# Shaping a nanobody against ribosomal protein eL22

The target is eL22, a protein of the large ribosomal subunit in vertebrates. The site combines an acidic helix, a loop bearing a tryptophan, and a strand that leads toward the protein's acidic tail.

Target sequence: SSTIPPLLKKQSTKGGKKKKQILKFTLDCTHPVEDGIMDAANFEQFLQERIKVNGKAGNLGGGAIAIERSKSKITVTSEVPLSKRYLKYLTKKYLKKNNLRDWLRVVANTKESYELRYFQINQDEEEEEDED

Starting nanobody: QVQLQESGGGLVQAGSSLRLACAATGSFIEIVLGGWYRQAPGKQRGMVAIINESGSTLYADSVKGRFTISRDNAKNTVYLQMNSLKPEDTATYYCHARVSDEDNTDGELDRYWGQGTQVTVSS

This is the structural model for those sequences.
Amino acid sequence: SSTIPPLLKKQSTKGGKKKKQILKFTLDCTHPVEDGIMDAANFEQFLQERIKVNGKAGNLGGGAIAIERSKSKITVTSEVPLSKRYLKYLTKKYLKKNNLRDWLRVVANTKESYELRYFQINQDEEEEEDED
Amino acid sequence: QVQLQESGGGLVQAGSSLRLACAATGSFIEIVLGGWYRQAPGKQRGMVAIINESGSTLYADSVKGRFTISRDNAKNTVYLQMNSLKPEDTATYYCHARVSDEDNTDGELDRYWGQGTQVTVSS
């Protein structure tokens, strides 16, 4: 039988399986936790209860999302689409629920992470203008 | 260089009041978060009260209604007014501050502790 060049067939050319993409985001709560104003375990539990997958909260997508905490850093690992911005939104809701919005901002420090930083009147006003 | 100097501790009887002060020294510094922590013998250091730049405060449950934290920005000083003192308030009290200065360009706040002042409340 004739063979197709390897570039074209990849031969055994496989069916169109998508590569599994693992997303990993870190929420760094070190400063407020070490200062005693935030409980990292409580925040971890809040995330477990509130992250929605396909409109359903409370089961982390049947195991598609894993939440792990190492001291004051929380890592969210996802086998399904999960946006970094959604985690910012949930973190802000946690801060509001716990009366911490006057204290903490959720700041991106890398592409895959957020840090909770204390609000600074002059610097936070300047950053908000620049983000516009 | 930032230094925190505590004052106001002492030995008092239960029901008495004390006022602690913590002055931060350094050129062009600003206290972004000020606080008081305490450590009794054999215990871990724990938060008592904290205050931010806008004047928002948080207190440990054990001191709510009895202690008041305040600040004087012109003096870079944080105060803890302690009323209705109990023997269980006996501890070394430490001033804590996170500060900014003109060299802090990334929003990261340096953390400082005082050397501690003893508060002893006799029954």

None of these binders has been made or tested, so every structure and binding effect here is computed. Residues are numbered sequentially along each chain, without an antibody numbering scheme. Each variant is built on the best design so far, called the incumbent.

## The tryptophan patch and the acidic helix

Would N52K, S56R and L109Y together make the binder better? Probably not; predicted binding is far worse. In the starting binder, N52 and S56 of CDR2 lie against target W103, and N52 hydrogen-bonds to the backbone of target D102. In CDR3, L109 rests on target Y118 and Q120. The variant cannot be placed reliably on the target. Larger side chains may crowd these contacts, but no single edit can be blamed, and the starting design stays.

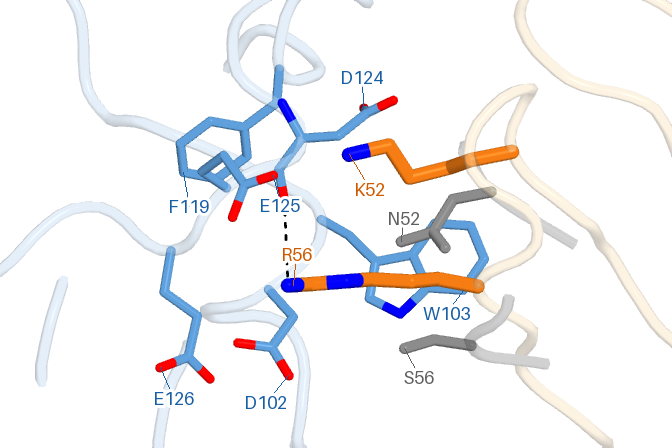
Binder edits N52K and S56R near target D102, W103 and F119, with old side chains in gray, new ones in orange and target residues in blue. Only one of the repeated predictions is pictured each time, with dashes for its possible hydrogen bonds; the text follows the consensus of the predictions, so the two can differ.

Would the R98L variant bind less well than the incumbent? Yes, far less well in the prediction. Binder R98, in CDR3, forms salt bridges with target E34 and D35 while lying against target H31 and Y118. Leucine has neither the charge nor the reach of arginine, which probably explains why no dependable bound arrangement emerges.

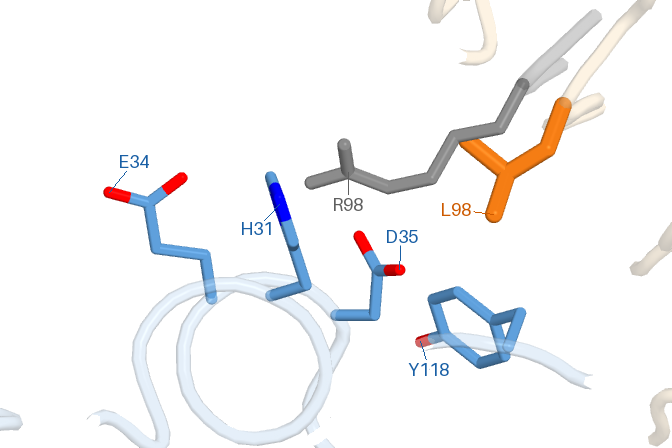
Binder edit R98L beside target H31, E34, D35 and Y118.

Say we put S56I into the binder: gain, loss, or no real change? No real change is predicted. Serine at this CDR2 position touches target W103, and isoleucine keeps that contact while also reaching target D102. The extra nonpolar surface appears to fit without earning anything, so the incumbent keeps its serine.

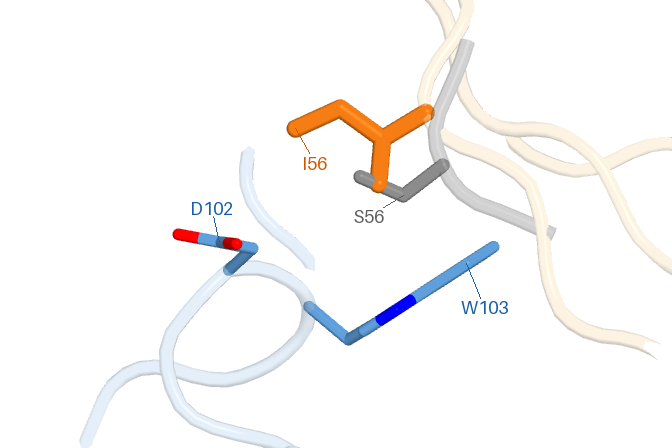
Binder edit S56I beside target D102 and W103.

Does combining H96E, R98W and R111N help or harm binding? It harms predicted binding greatly. All three CDR3 residues face the acidic helix: binder H96 hydrogen-bonds to target D35, and both arginines pair with target E34 and D35. The variant's position on the target is uncertain. Removing positive charges while adding a negative one beside these carboxylates is a plausible cause.

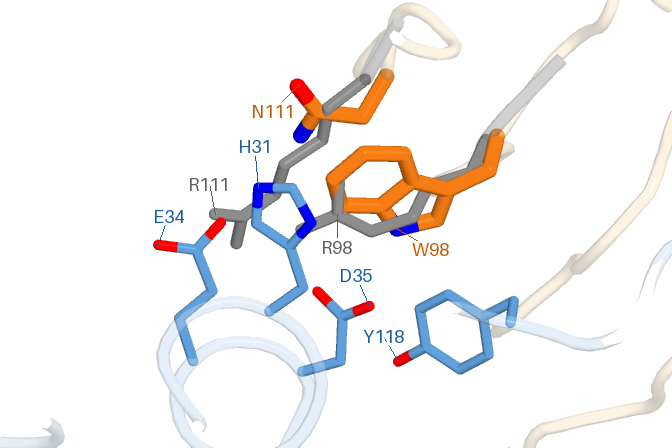
Binder edits R98W and R111N, laid onto the incumbent's pose, with target H31, E34, D35 and Y118.

## From the Q120 loop to Y118 and the helix

Would S100Y improve the binder? Probably not; computed binding looks unchanged. Binder S100, in CDR3, only grazes target Q120, and the much larger tyrosine merely brushes target Q120 and Q123. The ring seems to find no surface to settle against, and the edit is not kept.

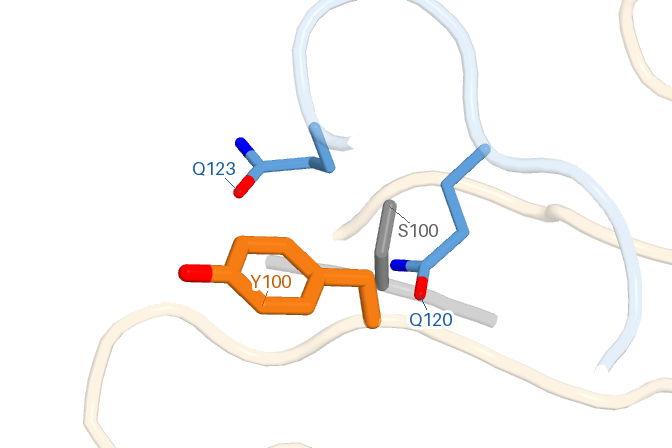
Binder edit S100Y near target Q120 and Q123.

Would a variant with E53F, H96K and R98Y bind less well than the incumbent? Yes, it is expected to bind far less well. Binder E53, in CDR2, touches target I121 and hydrogen-bonds to its backbone, while binder H96 and R98 both engage target D35. The new side chains have no trustworthy placement. Losing the arginine is a reasonable suspect, and a lysine nearby does not rescue this combination.

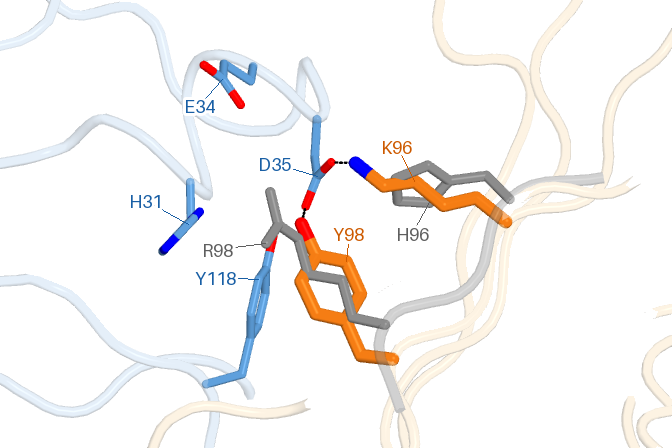
Binder edits R98Y and H96K beside target H31, E34, D35 and Y118.

Suppose we introduce L33V: does binding rise, fall or hold steady? It rises in the prediction, and this variant becomes the incumbent. Leucine at this CDR1 position touches target W103 and Y118, whereas the shorter valine touches only Y118. The hydrogen bond from binder H96 to target D35 also disappears. These losses do not explain the gain, although a smaller side chain might let its neighbours settle more comfortably.

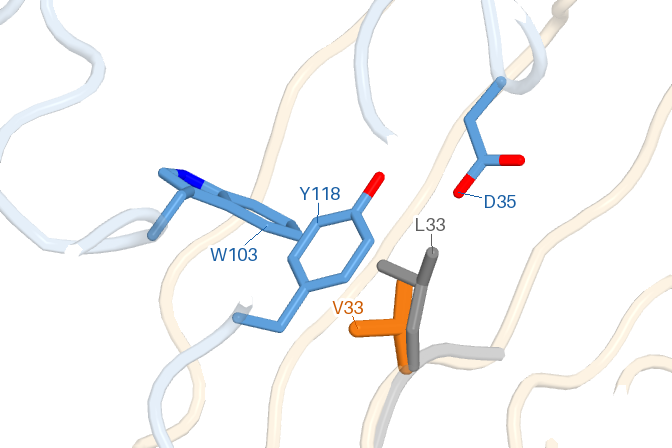
Binder edit L33V among target D35, W103 and Y118.

## CDR2 and the CDR3 arginines

Is N52K on its own a help or a harm? A large harm to modelled binding. Binder N52 sits against target W103, with its short, neutral amide hydrogen-bonded to the backbone of target D102. With lysine, no convincing complex forms, perhaps because a long, charged chain cannot reproduce that close geometry. This edit could account for the first variant's result, though that does not clear the edits that accompanied it.

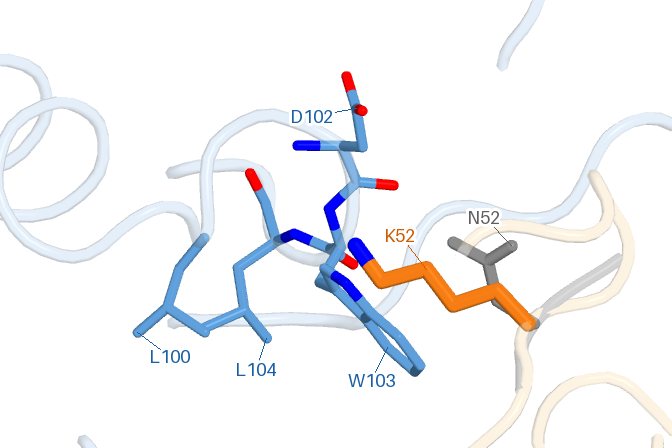
Binder edit N52K, superimposed on the incumbent's pose, with target L100, D102, W103 and L104.

Would E30S, I51F and L58Y make a better binder? Probably not; the predicted result is far worse. Binder E30, in CDR1, has no steady contact with the target. In CDR2, I51 just skims target W103, and L58 lies against target I37 and W103. The variant's binding geometry is unresolved. Aromatic rings could crowd this patch or disturb CDR2 itself, but the edits cannot be judged separately.

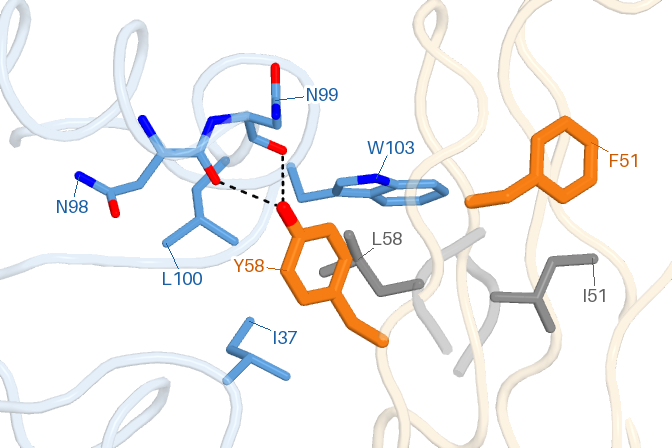
Binder edits L58Y and I51F near target I37, L100 and W103.

Would I51W, R98N and R111K leave binding weaker than the incumbent's? Yes, far weaker by prediction. Binder I51 is marginal to target W103, but binder R98 and R111 both form salt bridges with target E34 and D35. In this incumbent, R98 also hydrogen-bonds to target H31, and R111 to the backbone of target E34. No reliable contacts can be read for the variant. A short, neutral asparagine is unlikely to do the work of R98, and the bulky tryptophan may add to the damage.

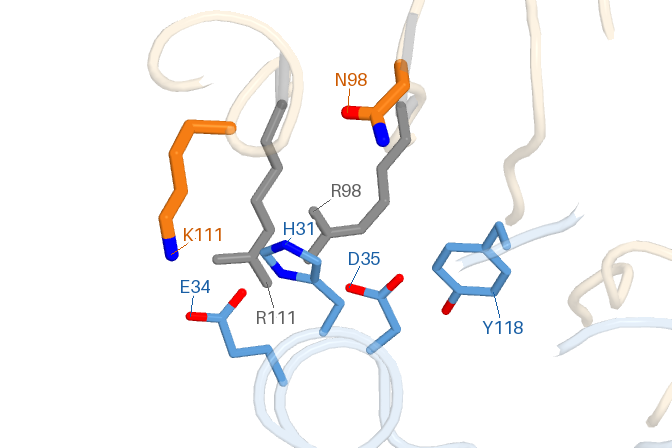
Binder edits R98N and R111K, laid onto the incumbent's pose, with target H31, E34, D35 and Y118.

Say we engineer in S56N, T57A and S100Q: gain, loss, or little difference? A predicted gain, and all three edits pass into the new incumbent. Binder N56 stays against target W103 but lacks the hydrogen bond to target D102 that serine makes in the L33V design. Next door in CDR2, A57 skims target W103 as threonine does. Binder Q100 lightly touches target Q123 as well as Q120. Such modest changes offer no clear explanation, so the credit belongs to the set.

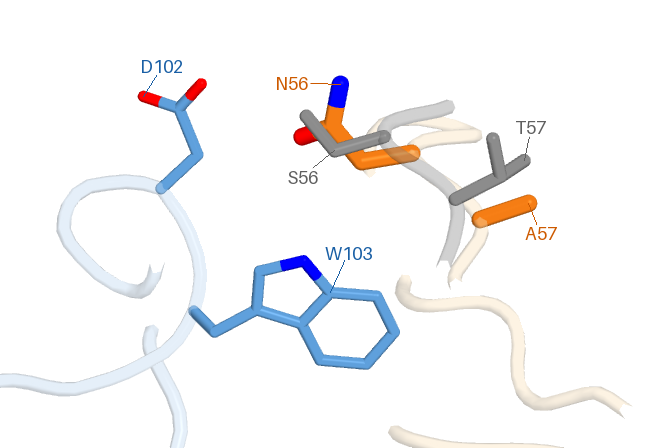
Binder edits S56N and T57A beside target D102 and W103.

Does R111K alone help or harm? Neither, really, as far as the prediction goes. Binder R111 now leans on target E34 and forms a salt bridge with it. Lysine gives up the close packing but keeps the bridge, which suggests that charge matters more than shape here. It also makes R111K an unlikely sole cause of the earlier loss with I51W and R98N. The incumbent retains arginine.

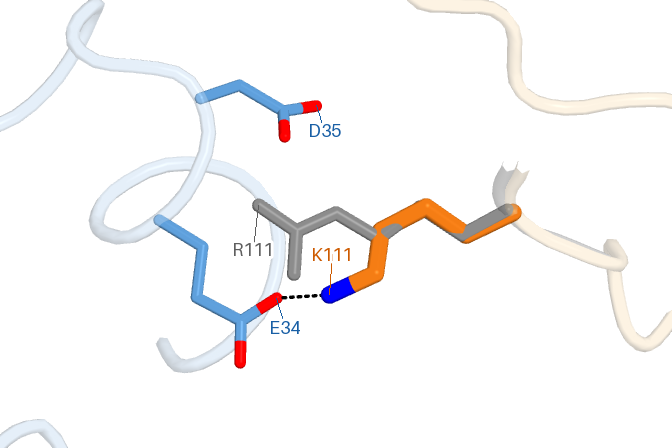
Binder edit R111K beside target E34 and D35.

## CDR2 between I121 and I37

Would S54G make the binder better? Probably not; modelled binding looks the same. Serine and glycine at this CDR2 position both make only glancing contact with target I121. The hydroxyl appears to contribute little, and the added backbone freedom brings no evident benefit, so serine stays.

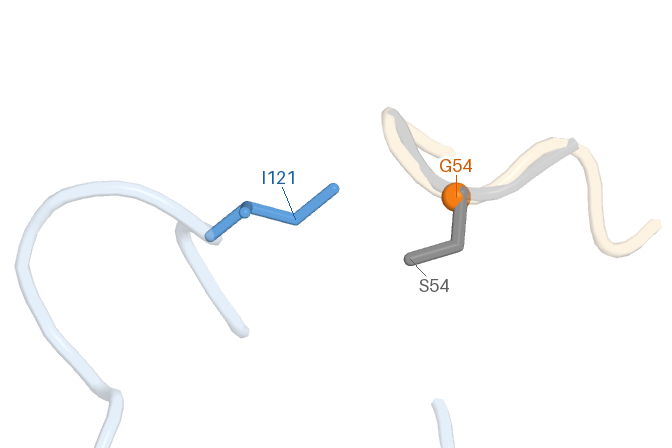
Binder edit S54G near target I121.

Would the E53L variant bind less well than the incumbent? No, it is predicted to bind better, and it takes over as the incumbent. Binder E53's contact and backbone hydrogen bond with target I121 give way to leucine resting on target Q120. Other binder residues engage too: E30 now meets target I121, while Q100 lies against target Q120 and hydrogen-bonds to the backbone of I121. The gain may come from this closer fit around the loop. Shedding a negative charge near the target's acidic tail could also help.

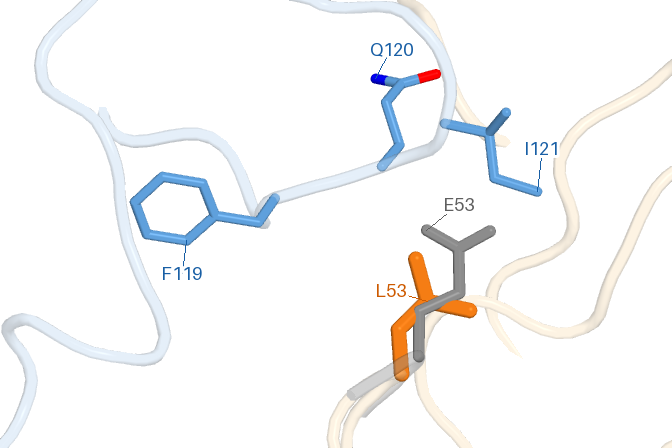
Binder edit E53L beside target F119, Q120 and I121.

If we make L58I, is that a gain, a loss, or no real change? No real change in computed binding. Both isomers cover target I37 and W103, so this patch seems to accept either branching pattern. A hydrogen bond appears between binder R98 and target H31 without improving the outcome, and leucine is retained.

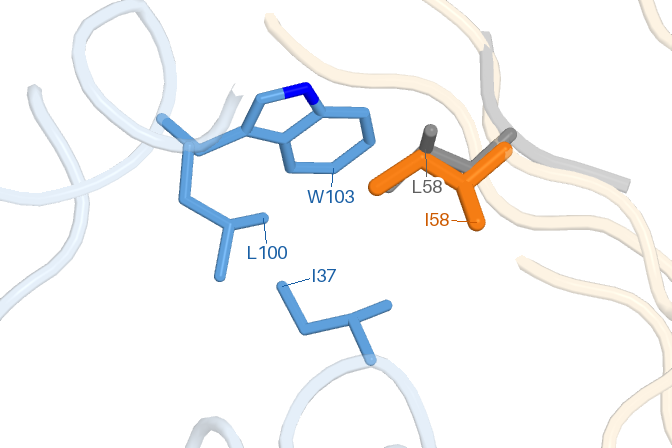
Binder edit L58I among target I37, L100 and W103.

## Spanning the helix and the Q120 loop

Do V32N, I50W and R98F help or harm the binder? They do severe harm to expected binding. Binder V32, in CDR1, rests on target Q120, binder I50, in CDR2, covers target I37 and W103, and binder R98 pairs with the acidic helix. The variant finds no well-defined position. Lost charge at 98 fits the earlier results, though added polarity at 32 or bulk at 50 could contribute.

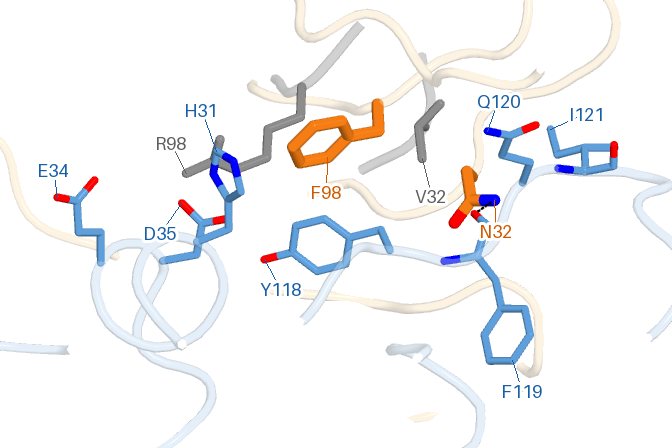
Binder edits R98F and V32N with target H31, E34, D35, Y118 and Q120.

Would R98Y by itself improve the binder? Probably not; predicted binding looks worse. Tyrosine preserves arginine's packing against target H31, D35 and Y118 and hydrogen-bonds to H31 and D35, but the salt bridges with target E34 and D35 are gone. Elsewhere, binder R111 reaches target H31, and binder L109 loses target Y118. A long side chain with a polar tip seems to replace part of arginine's role, which may be why the setback is smaller than with leucine. Arginine stays.

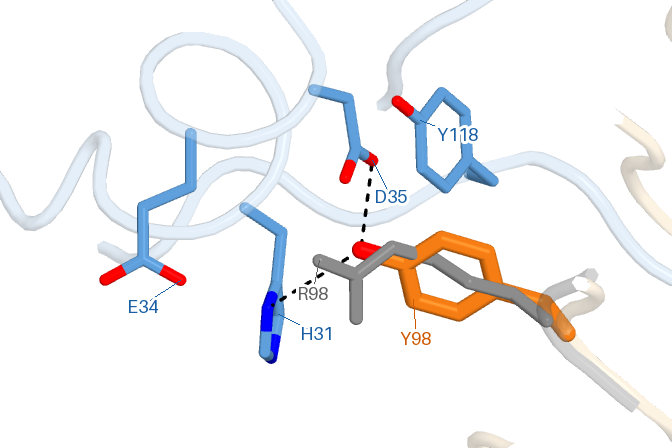
Binder edit R98Y beside target H31, E34, D35 and Y118.

Would a variant carrying L53E, Q100E and R111A bind less well than the incumbent? Yes, far less well according to the prediction. Binder L53 rests on target Q120, binder Q100 hydrogen-bonds to target Q120 and the backbone of I121, and binder R111 pairs with target E34. The variant cannot be positioned with confidence. Every edit makes the binder more negative, so repulsion from an acidic target is a likely, if unproven, explanation.

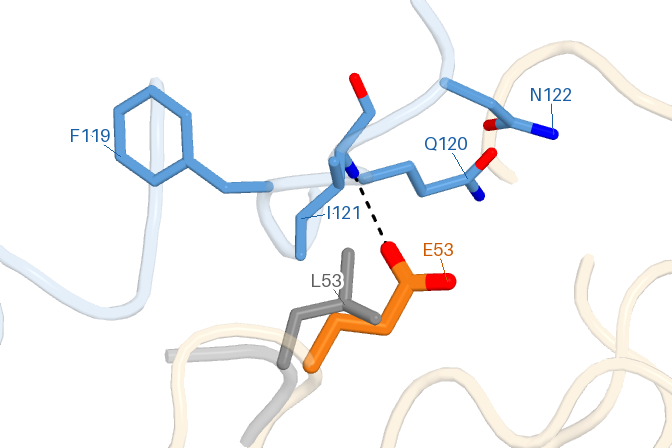
Binder edit L53E near target F119, Q120, I121 and N122.

## The whole interface

The best design carries L33V, E53L, S56N, T57A and S100Q. It is predicted to bind far better than the starting nanobody, and its interface is modelled with confidence.

Final nanobody: QVQLQESGGGLVQAGSSLRLACAATGSFIEIVVGGWYRQAPGKQRGMVAIINLSGNALYADSVKGRFTISRDNAKNTVYLQMNSLKPEDTATYYCHARVQDEDNTDGELDRYWGQGTQVTVSS

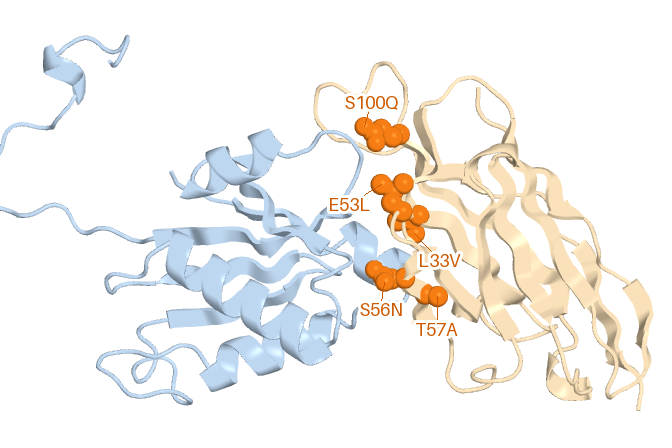
The whole final complex, with the target in pale blue, the binder in pale orange and side chains that differ from the start as orange spheres.

At the acidic helix, the predictions favor positive charge. Binder position 98 calls for arginine, which pairs with target E34 and D35 while reaching H31 and Y118. Every variant that replaces it fares worse. Binder position 111 accepts arginine or lysine opposite target E34.

Around target I37 and W103, the predictions favor keeping aliphatic side chains: isoleucine at binder position 50, and leucine or isoleucine at 58. Asparagine suits binder position 52, where it reaches the backbone of target D102. Beside target Y118, valine is preferred to leucine at binder position 33.

At target Q120 and I121, they favor leucine over glutamate at binder position 53, with binder Q100 supplying hydrogen bonds, although Q100's benefit is seen only together with N56 and A57. The binder's framework Y37 also hydrogen-bonds to the backbone of target D35, and the backbones of binder D106 and G107 bond to target R117 and Q120, but no variant tests those positions.

The clearest things to avoid are lysine at binder position 52 and the loss of arginine at 98. The predictions also disfavor combinations that make the binding face more negative or put aromatic rings at binder positions 50, 51 or 58, though those edits are never tried alone.